Student: How does a small helical binder grip a site made mostly of loops, where greasy side chains lie among charges and backbone groups that need hydrogen bonds?

Tutor: That is the problem posed by this site on the hydrogenase maturation factor HypA. A binder has to cover nonpolar surface without stranding polar groups away from water. All the structures and binding effects we discuss are computed, not measured.

Student: The target sequence is: MHELAVCQQLLNQVERLAVDRDATAVDRIVVSVGPLSGVEPHLLTQAFSVARSGTLAQHAELEVQTGPIKTRCRSCGTESQASASRLLCQSCGGWQVDVLEGTELMLMTVELSGLPATPRHHETEHEAGHARGVQ

The starting binder, 84 residues long, is: NRSLLLKKILKPLLIGLIEKIIYAKENIKDQEEFKRVAEGYKEEVWSIGDKFMAIAKGYKDKDLQETIREDMIDFNYTYFRLLQ

Predicted complex (target, then binder):
């Protein structure tokens, strides 16, 4: 369903971030749910509990926040924030606004664990060696 | 009067266009085609809103202007949710 597909996209993005940082697990995910997304926060949480199984995020907590709406006015070009009850340009009051943000789920924070250890403790290398790349 | 007539006309027109977008969403499988059709309806709604607003401003009817603005805001909310 829609929330499950959204969760799968989210988890793909989170896993990519974790792999890029050599993390072994994801502890916490904070998402912002756009008021115009059609995504129900409680349904998203239910879908996440299913979708996380077998992923690096299988034990992660999901925090869901309500995100802002950002618009661009067709008439004056101003980008501004709006609420779902007032989809207007904040500068000129026009309704002919394109929605730049607020229709999708936004990944805000990913907390990782199992990150690589700090750099080595080598103090001297008389041969600065060939730091020239090997491959 | 004319102001009351305009109030009785605008909302049914907007609802009808929303219904056409819903029908298109249910019957057009290609998402790019659906979005293009839906954008056409949105452009029609925005044009209608401009015409009603111009009339309301000509009458100096601030209550009607606010009603029109609220109807356009409600349409936009529904419209952008339907695209998802």
């Amino acid at each position: 369903m829609h929330e499950l597909a959204v969760c799968q996209q989210l988890l793909n993005q989170v896993e990519r971030l974790a792999v890029d940082r050599d993390a072994t697990a994801v502890d916490r995910i904070v998402v912002s749910v756009g008021p115009l997304s059609g995504v129900e926060p409680h349904l998203l949480t239910q879908a996440f509990s299913v979708a996380r199984s077998g992923t690096l995020a299988q034990h992660a907590e999901l925090e869901v926040q309500t995100g802002p709406i950002k618009t661009r006015c067709r008439s004056c070009g101003t980008e501004s924030q709006a609420s779902a009850s007032r989809l207007l340009c904040q500068s000129c009051g026009g309704w002919q606004v394109d929605v730049l943000e607020g229709t999708e789920l936004m990944l805000m924070t990913v907390e990782l664990s199992g990150l690589p250890a700090t750099p080595r403790h080598h103090e001297t290398e008389h041969e600065a060696g060939h730091a020239r790349g090997v491959q | 009067n004319r102001s009351l007539l305009l109030k009785k006309i605008l909302k049914p027109l907007l609802i009808g266009l929303i219904e056409k977008i819903i029908y298109a969403k249910e019957n057009i499988k290609d998402q790019e085609e659906f979005k293009r059709v839906a954008e056409g309806y949105k452009e029609e709604v925005w044009s209608i809103g401009d015409k009603f607003m111009a009339i309301a401003k000509g009458y100096k009817d601030k209550d009607l202007q606010e009603t029109i603005r609220e109807d356009m805001i409600d349409f936009n909310y529904t419209y952008f949710r339907l695209l998802q």

What happens with N76→L, in the binder's third helix?

Tutor: Predicted affinity falls sharply. Binder N76 rests against target L87 and hydrogen-bonds to the backbone of target W95, whereas the leucine design has no reliable placement. Leucine is similar in size but its side chain cannot make that bond, which probably explains the loss.

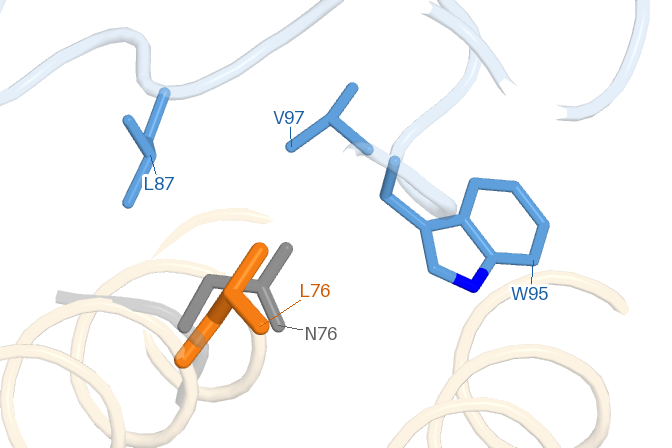
N76→L, with the old side chain gray, the new one orange, and target L87, W95 and V97 blue. The close-ups each come from a single predicted structure, whose polar contacts are dashed; only those that persist from model to model count as bonds in the text.

Student: What about M72→F, in the same helix?

Tutor: It comes out behind in the prediction. Both side chains touch target W95, and binder E70 gains a salt bridge to target R86. Flexible methionine may fit the tryptophan better than a rigid ring does.

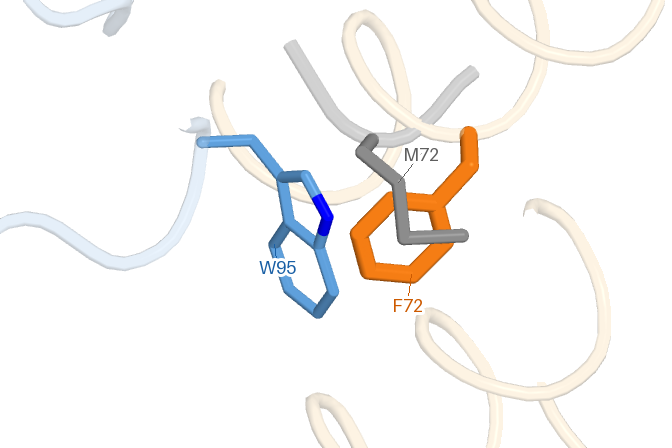
M72→F beside target W95.

Student: And W46→F, in the second helix?

Tutor: Predicted affinity is about unchanged, so the start remains the working design. Tryptophan lies against target R74, W95, Q96 and V97, while phenylalanine reaches only W95 and Q96. A new salt bridge from binder E39 to target R74 may compensate.

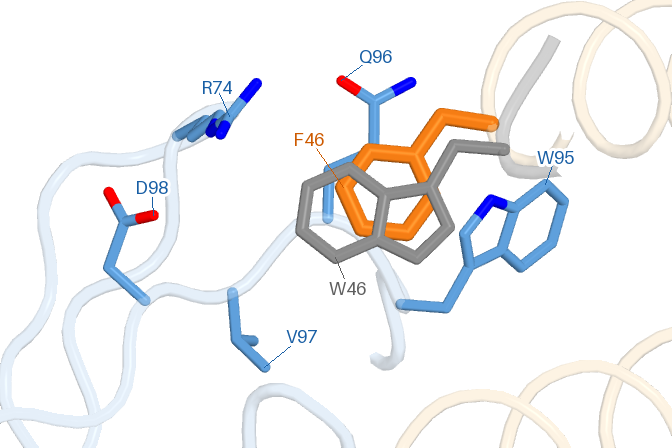
W46→F near target R74, W95, Q96 and V97.

Student: How does M72→A fare?

Tutor: It is predicted to bind more weakly. Alanine hardly reaches target W95, which methionine covers. Binder D50 gains a hydrogen bond to that tryptophan and binder F80 meets target V97 and D98, but apparently these do not repay the lost packing.

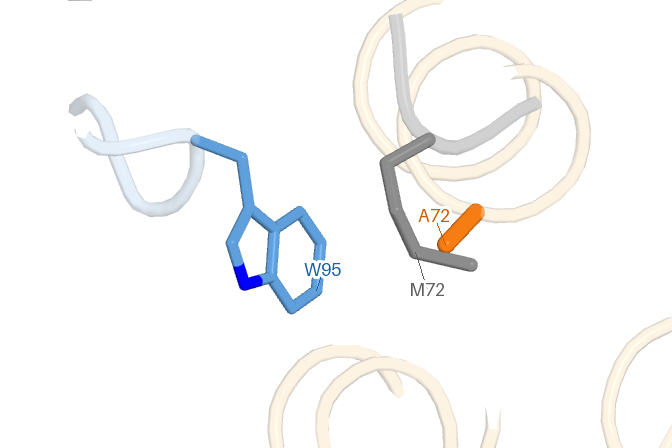
M72→A beside target W95.

Student: What comes of V45→A/E66→N, in the second and third helices?

Tutor: Predicted affinity rises, and this becomes the working design. Neither position holds a steady contact with the target before or after, although binder I68 now meets target W95. The effect may be indirect, and neither replacement can be credited alone.

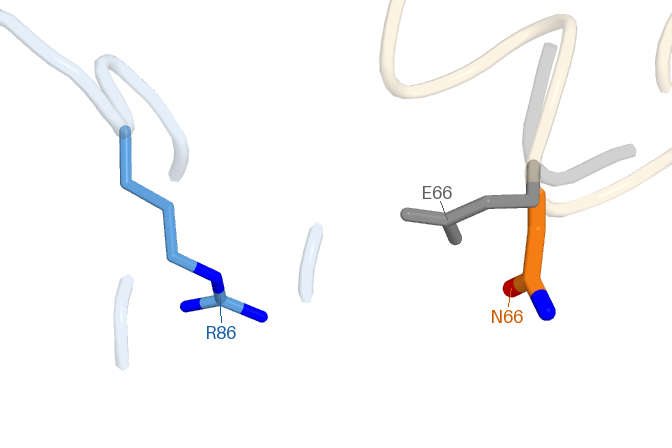
E66→N near target R86.

Student: On that background, what about G49→A/Q84→L?

Tutor: Predicted affinity decreases. In the second helix, alanine presses against target W95, which glycine only grazes, and binder D50 gains a hydrogen bond to it. At the binder's tail, leucine keeps glutamine's contacts with target S37 and T103. These contacts do not explain the decline.

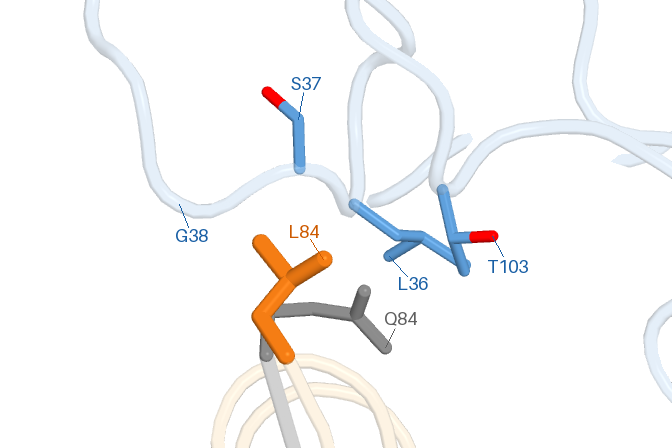
Q84→L near target S37 and T103.

Student: And G49→Y/I73→W?

Tutor: That design comes out far behind in the prediction, with no dependable bound arrangement. In the working design, binder G49 sits close to target W95, and I73, in the third helix, touches target R86 and L88. Either large ring could crowd the interface.

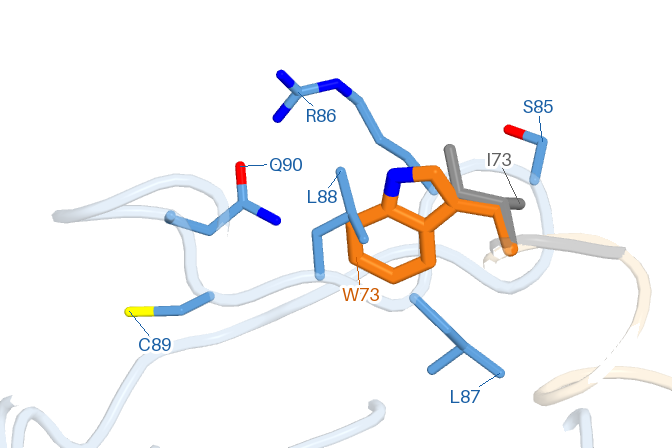
I73→W laid onto the earlier design's pose, near target R86, L87 and L88.

Student: What does I73→L do alone?

Tutor: Predicted affinity falls. Leucine keeps the contacts with target R86 and L88 and adds L87, so touching more residues is no guarantee of improvement. Its different branching may suit this loop less well.

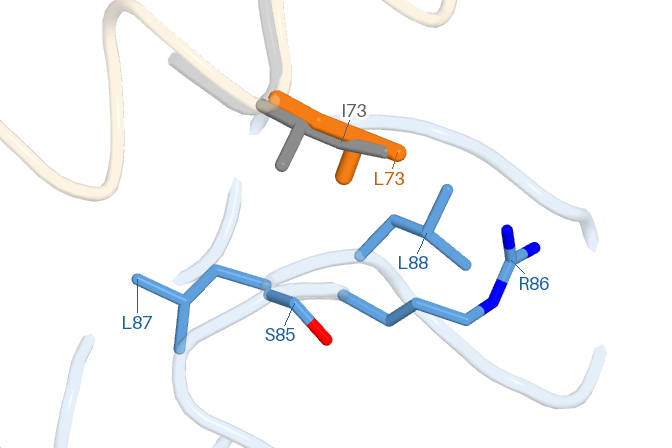
I73→L beside target R86, L87 and L88.

Student: How about W46→N/F80→Y?

Tutor: Predicted affinity decreases greatly, and the binder cannot be placed with confidence. Asparagine removes the broad ring of W46, a residue that in the working design also makes a backbone hydrogen bond with target W95. Tyrosine adds a hydroxyl where F80, in the third helix, meets nonpolar target V99. Either could be costly.

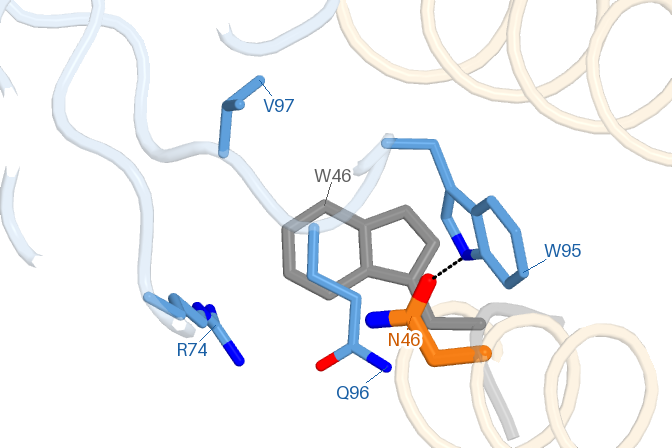
W46→N near target R74, W95, Q96 and V97.

Student: What happens with D50→M/M72→R?

Tutor: It is predicted to bind far more weakly, again without a trustworthy pose. Methionine cannot reproduce the hydrogen bond from D50, in the binder's second helix, to target Q96, and arginine brings a charge to the position beside target W95. Their separate effects are unknown.

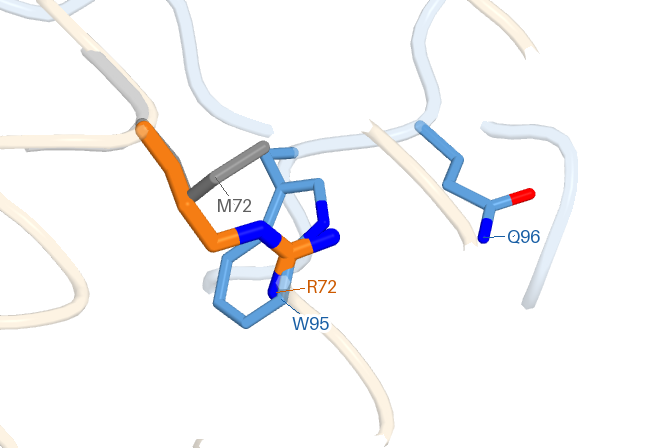
M72→R laid onto the earlier design's pose, near target W95 and Q96.

Student: What if W46→F is made in the current working design?

Tutor: This time predicted affinity falls steeply. Phenylalanine touches target R74, W95 and Q96 but loses V97 and the backbone hydrogen bond with W95. Binder I68 also leaves target W95, and binder R81 loses a hydrogen bond to the backbone of target P35. A new salt bridge from binder K42 to target D98 seems insufficient. A replacement tolerated in one background can be costly in another.

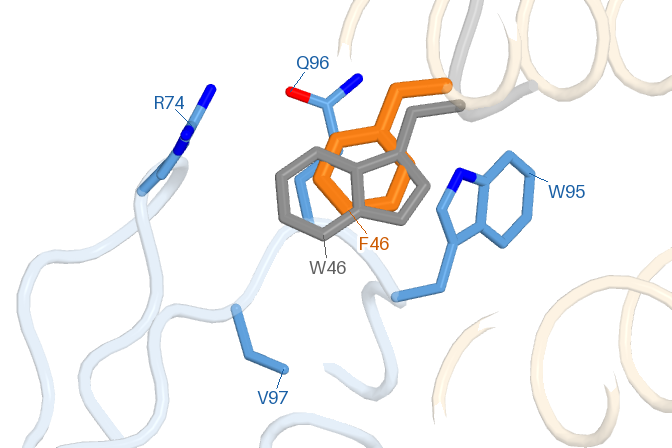
W46→F beside target R74, W95, Q96 and V97.

Student: And F80→M?

Tutor: It comes out far behind in the prediction. Methionine still touches target V99, but binder R81 loses target P35 and L36, and binder Q84 loses target T103. Meanwhile binder R69 bonds to the backbone of target G93, and binder E70 pairs with target R86. This suggests a shift that loosens the end of the helix.

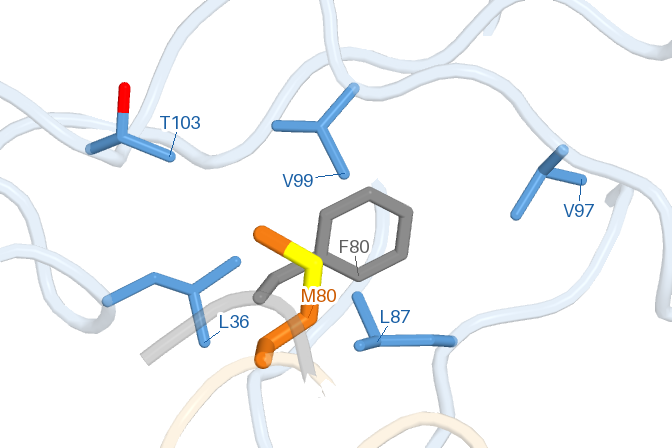
F80→M among target L36, V97, V99 and T103.

Student: What about I68→L, in the third helix?

Tutor: Predicted affinity holds about level, and the replacement is not kept. Leucine lacks isoleucine's steady contact with target W95, while binder D50 gains a hydrogen bond to that residue. The I68 contact seems dispensable, or at least replaceable.

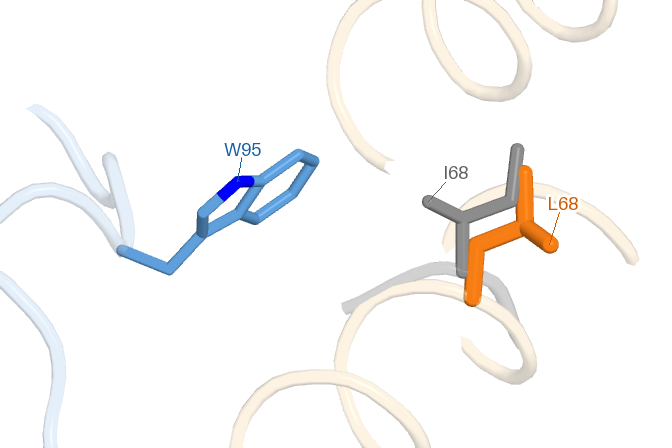
I68→L near target W95.

Student: How does E43→Q/W46→N fare, with both in the second helix?

Tutor: Predicted affinity decreases sharply. Neutral glutamine gives up the salt bridge to target R74 and scarcely reaches it. Asparagine retains only target Q96, and binder I68 loses target W95, though binder F80 gains target V97. Lost charge pairing and lost packing may both contribute.

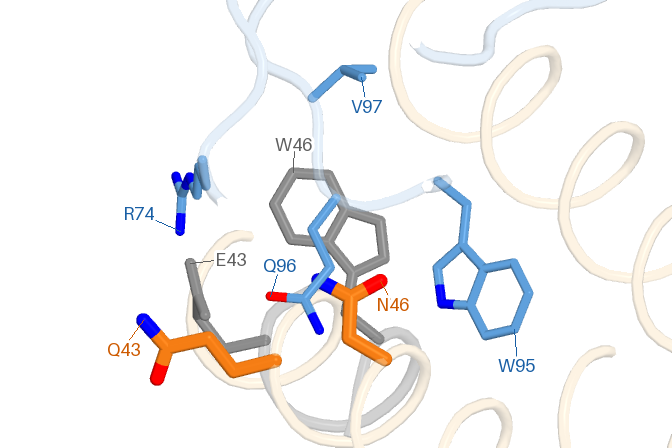
E43→Q/W46→N near target R74, W95, Q96 and V97.

Student: And I73→S?

Tutor: It is predicted to bind more tightly and becomes the working design. Serine gives up isoleucine's contact with target R86, keeps L88, and hydrogen-bonds to the backbone of target S85 and L87. This loop seems to prefer a small polar partner for its backbone over either isoleucine or leucine.

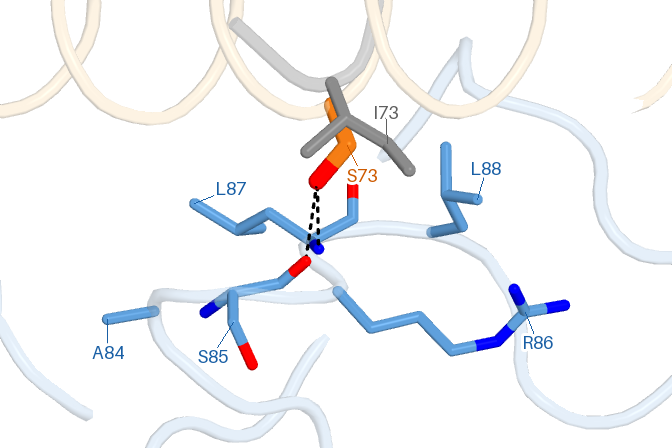
I73→S beside target S85, R86, L87 and L88.

Student: From there, what does M72→Q/F80→A do?

Tutor: Predicted affinity stays about the same, so the pair is not carried forward. Glutamine still lies against target W95 and adds a hydrogen bond to it, while alanine touches target L36 instead of V99. Binder W46 loses target V97, and binder S73 loses its bond to target S85. Gains may offset losses, but the two effects cannot be separated.

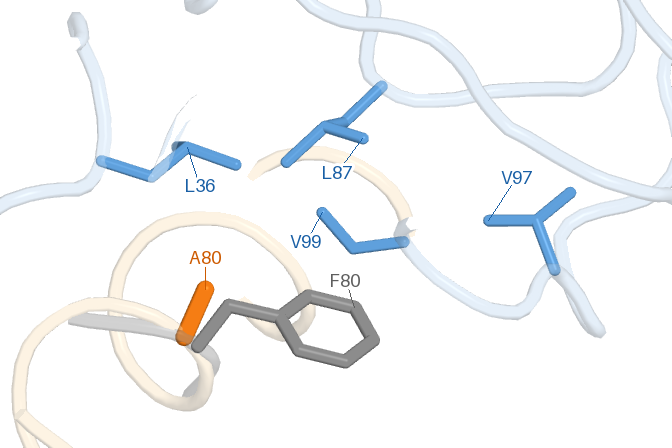
F80→A among target L36, L87, V97 and V99.

Student: What about G49→K/R81→L?

Tutor: Predicted affinity falls a long way, and no convincing complex emerges. Binder R81, late in the third helix, bonds to the backbone of target P35, touches L36 and G38, and forms a salt bridge with E40. Leucine cannot supply those polar links, and lysine may crowd target W95, so either could be responsible.

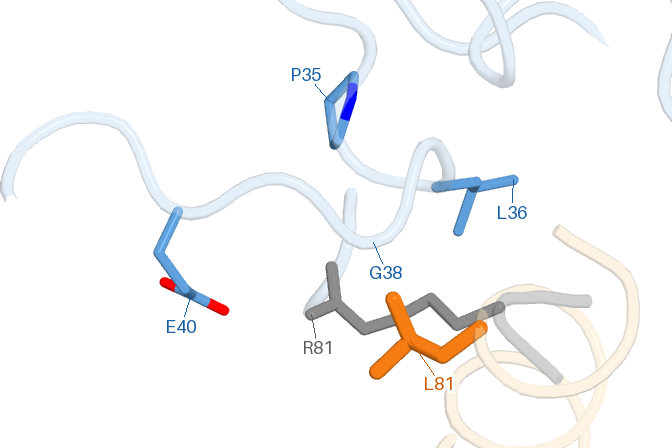
R81→L laid onto the earlier design's pose, near target P35, L36, G38 and E40.

Student: And Y77→E, in the third helix?

Tutor: It comes out behind in the prediction. Tyrosine spans target L36 and A84, while glutamate keeps only A84. Binder R81 also loses target G38 and its salt bridge with E40. The ring probably covers this nonpolar patch better than a carboxylate can.

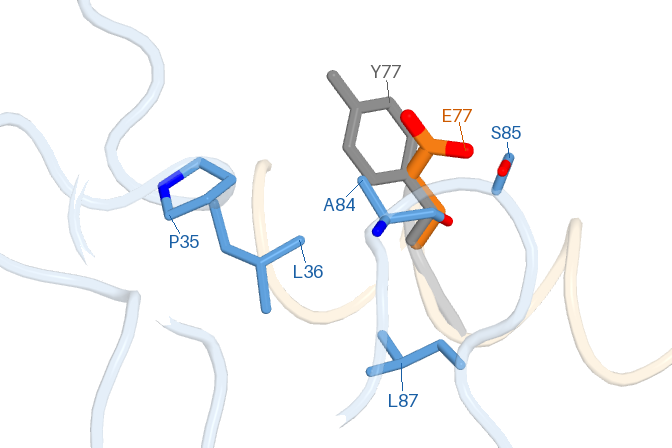
Y77→E near target L36 and A84.

Student: Which design is best overall?

Tutor: The one carrying V45→A/E66→N/I73→S. It is predicted to bind far more tightly than the start, with a confidently modelled interface.

Its sequence is: NRSLLLKKILKPLLIGLIEKIIYAKENIKDQEEFKRVAEGYKEEAWSIGDKFMAIAKGYKDKDLQNTIREDMSDFNYTYFRLLQ

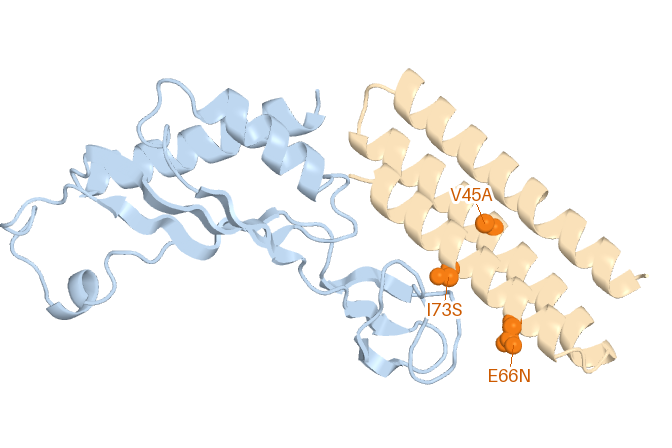
The final complex, with the target pale blue, the binder pale orange, and the side chains changed by V45→A/E66→N/I73→S as orange spheres.

Student: So what does this target want from a binder?

Tutor: The predictions favor close packing around target W95, supplied by a broad tryptophan at binder position 46 and a flexible methionine at 72. They also favor small polar side chains that meet the target's backbone: binder S73 for target S85 and L87, and binder N76 for target L87 and W95. Further along the helix, aromatic Y77 and F80 cover target L36, A84 and V99, although alanine at 80 is tolerated alongside glutamine at 72.

The favored design also pairs binder E43 with target R74, binder D50 with target Q96 and binder R81 with target E40, and has G49, A45 and N66, though the evidence for all of these comes from double replacements. The predictions argue against leucine at 73 or 76, a smaller side chain at 46, alanine or phenylalanine at 72, glutamate at 77, methionine at 80 and, less certainly, bulk at 49.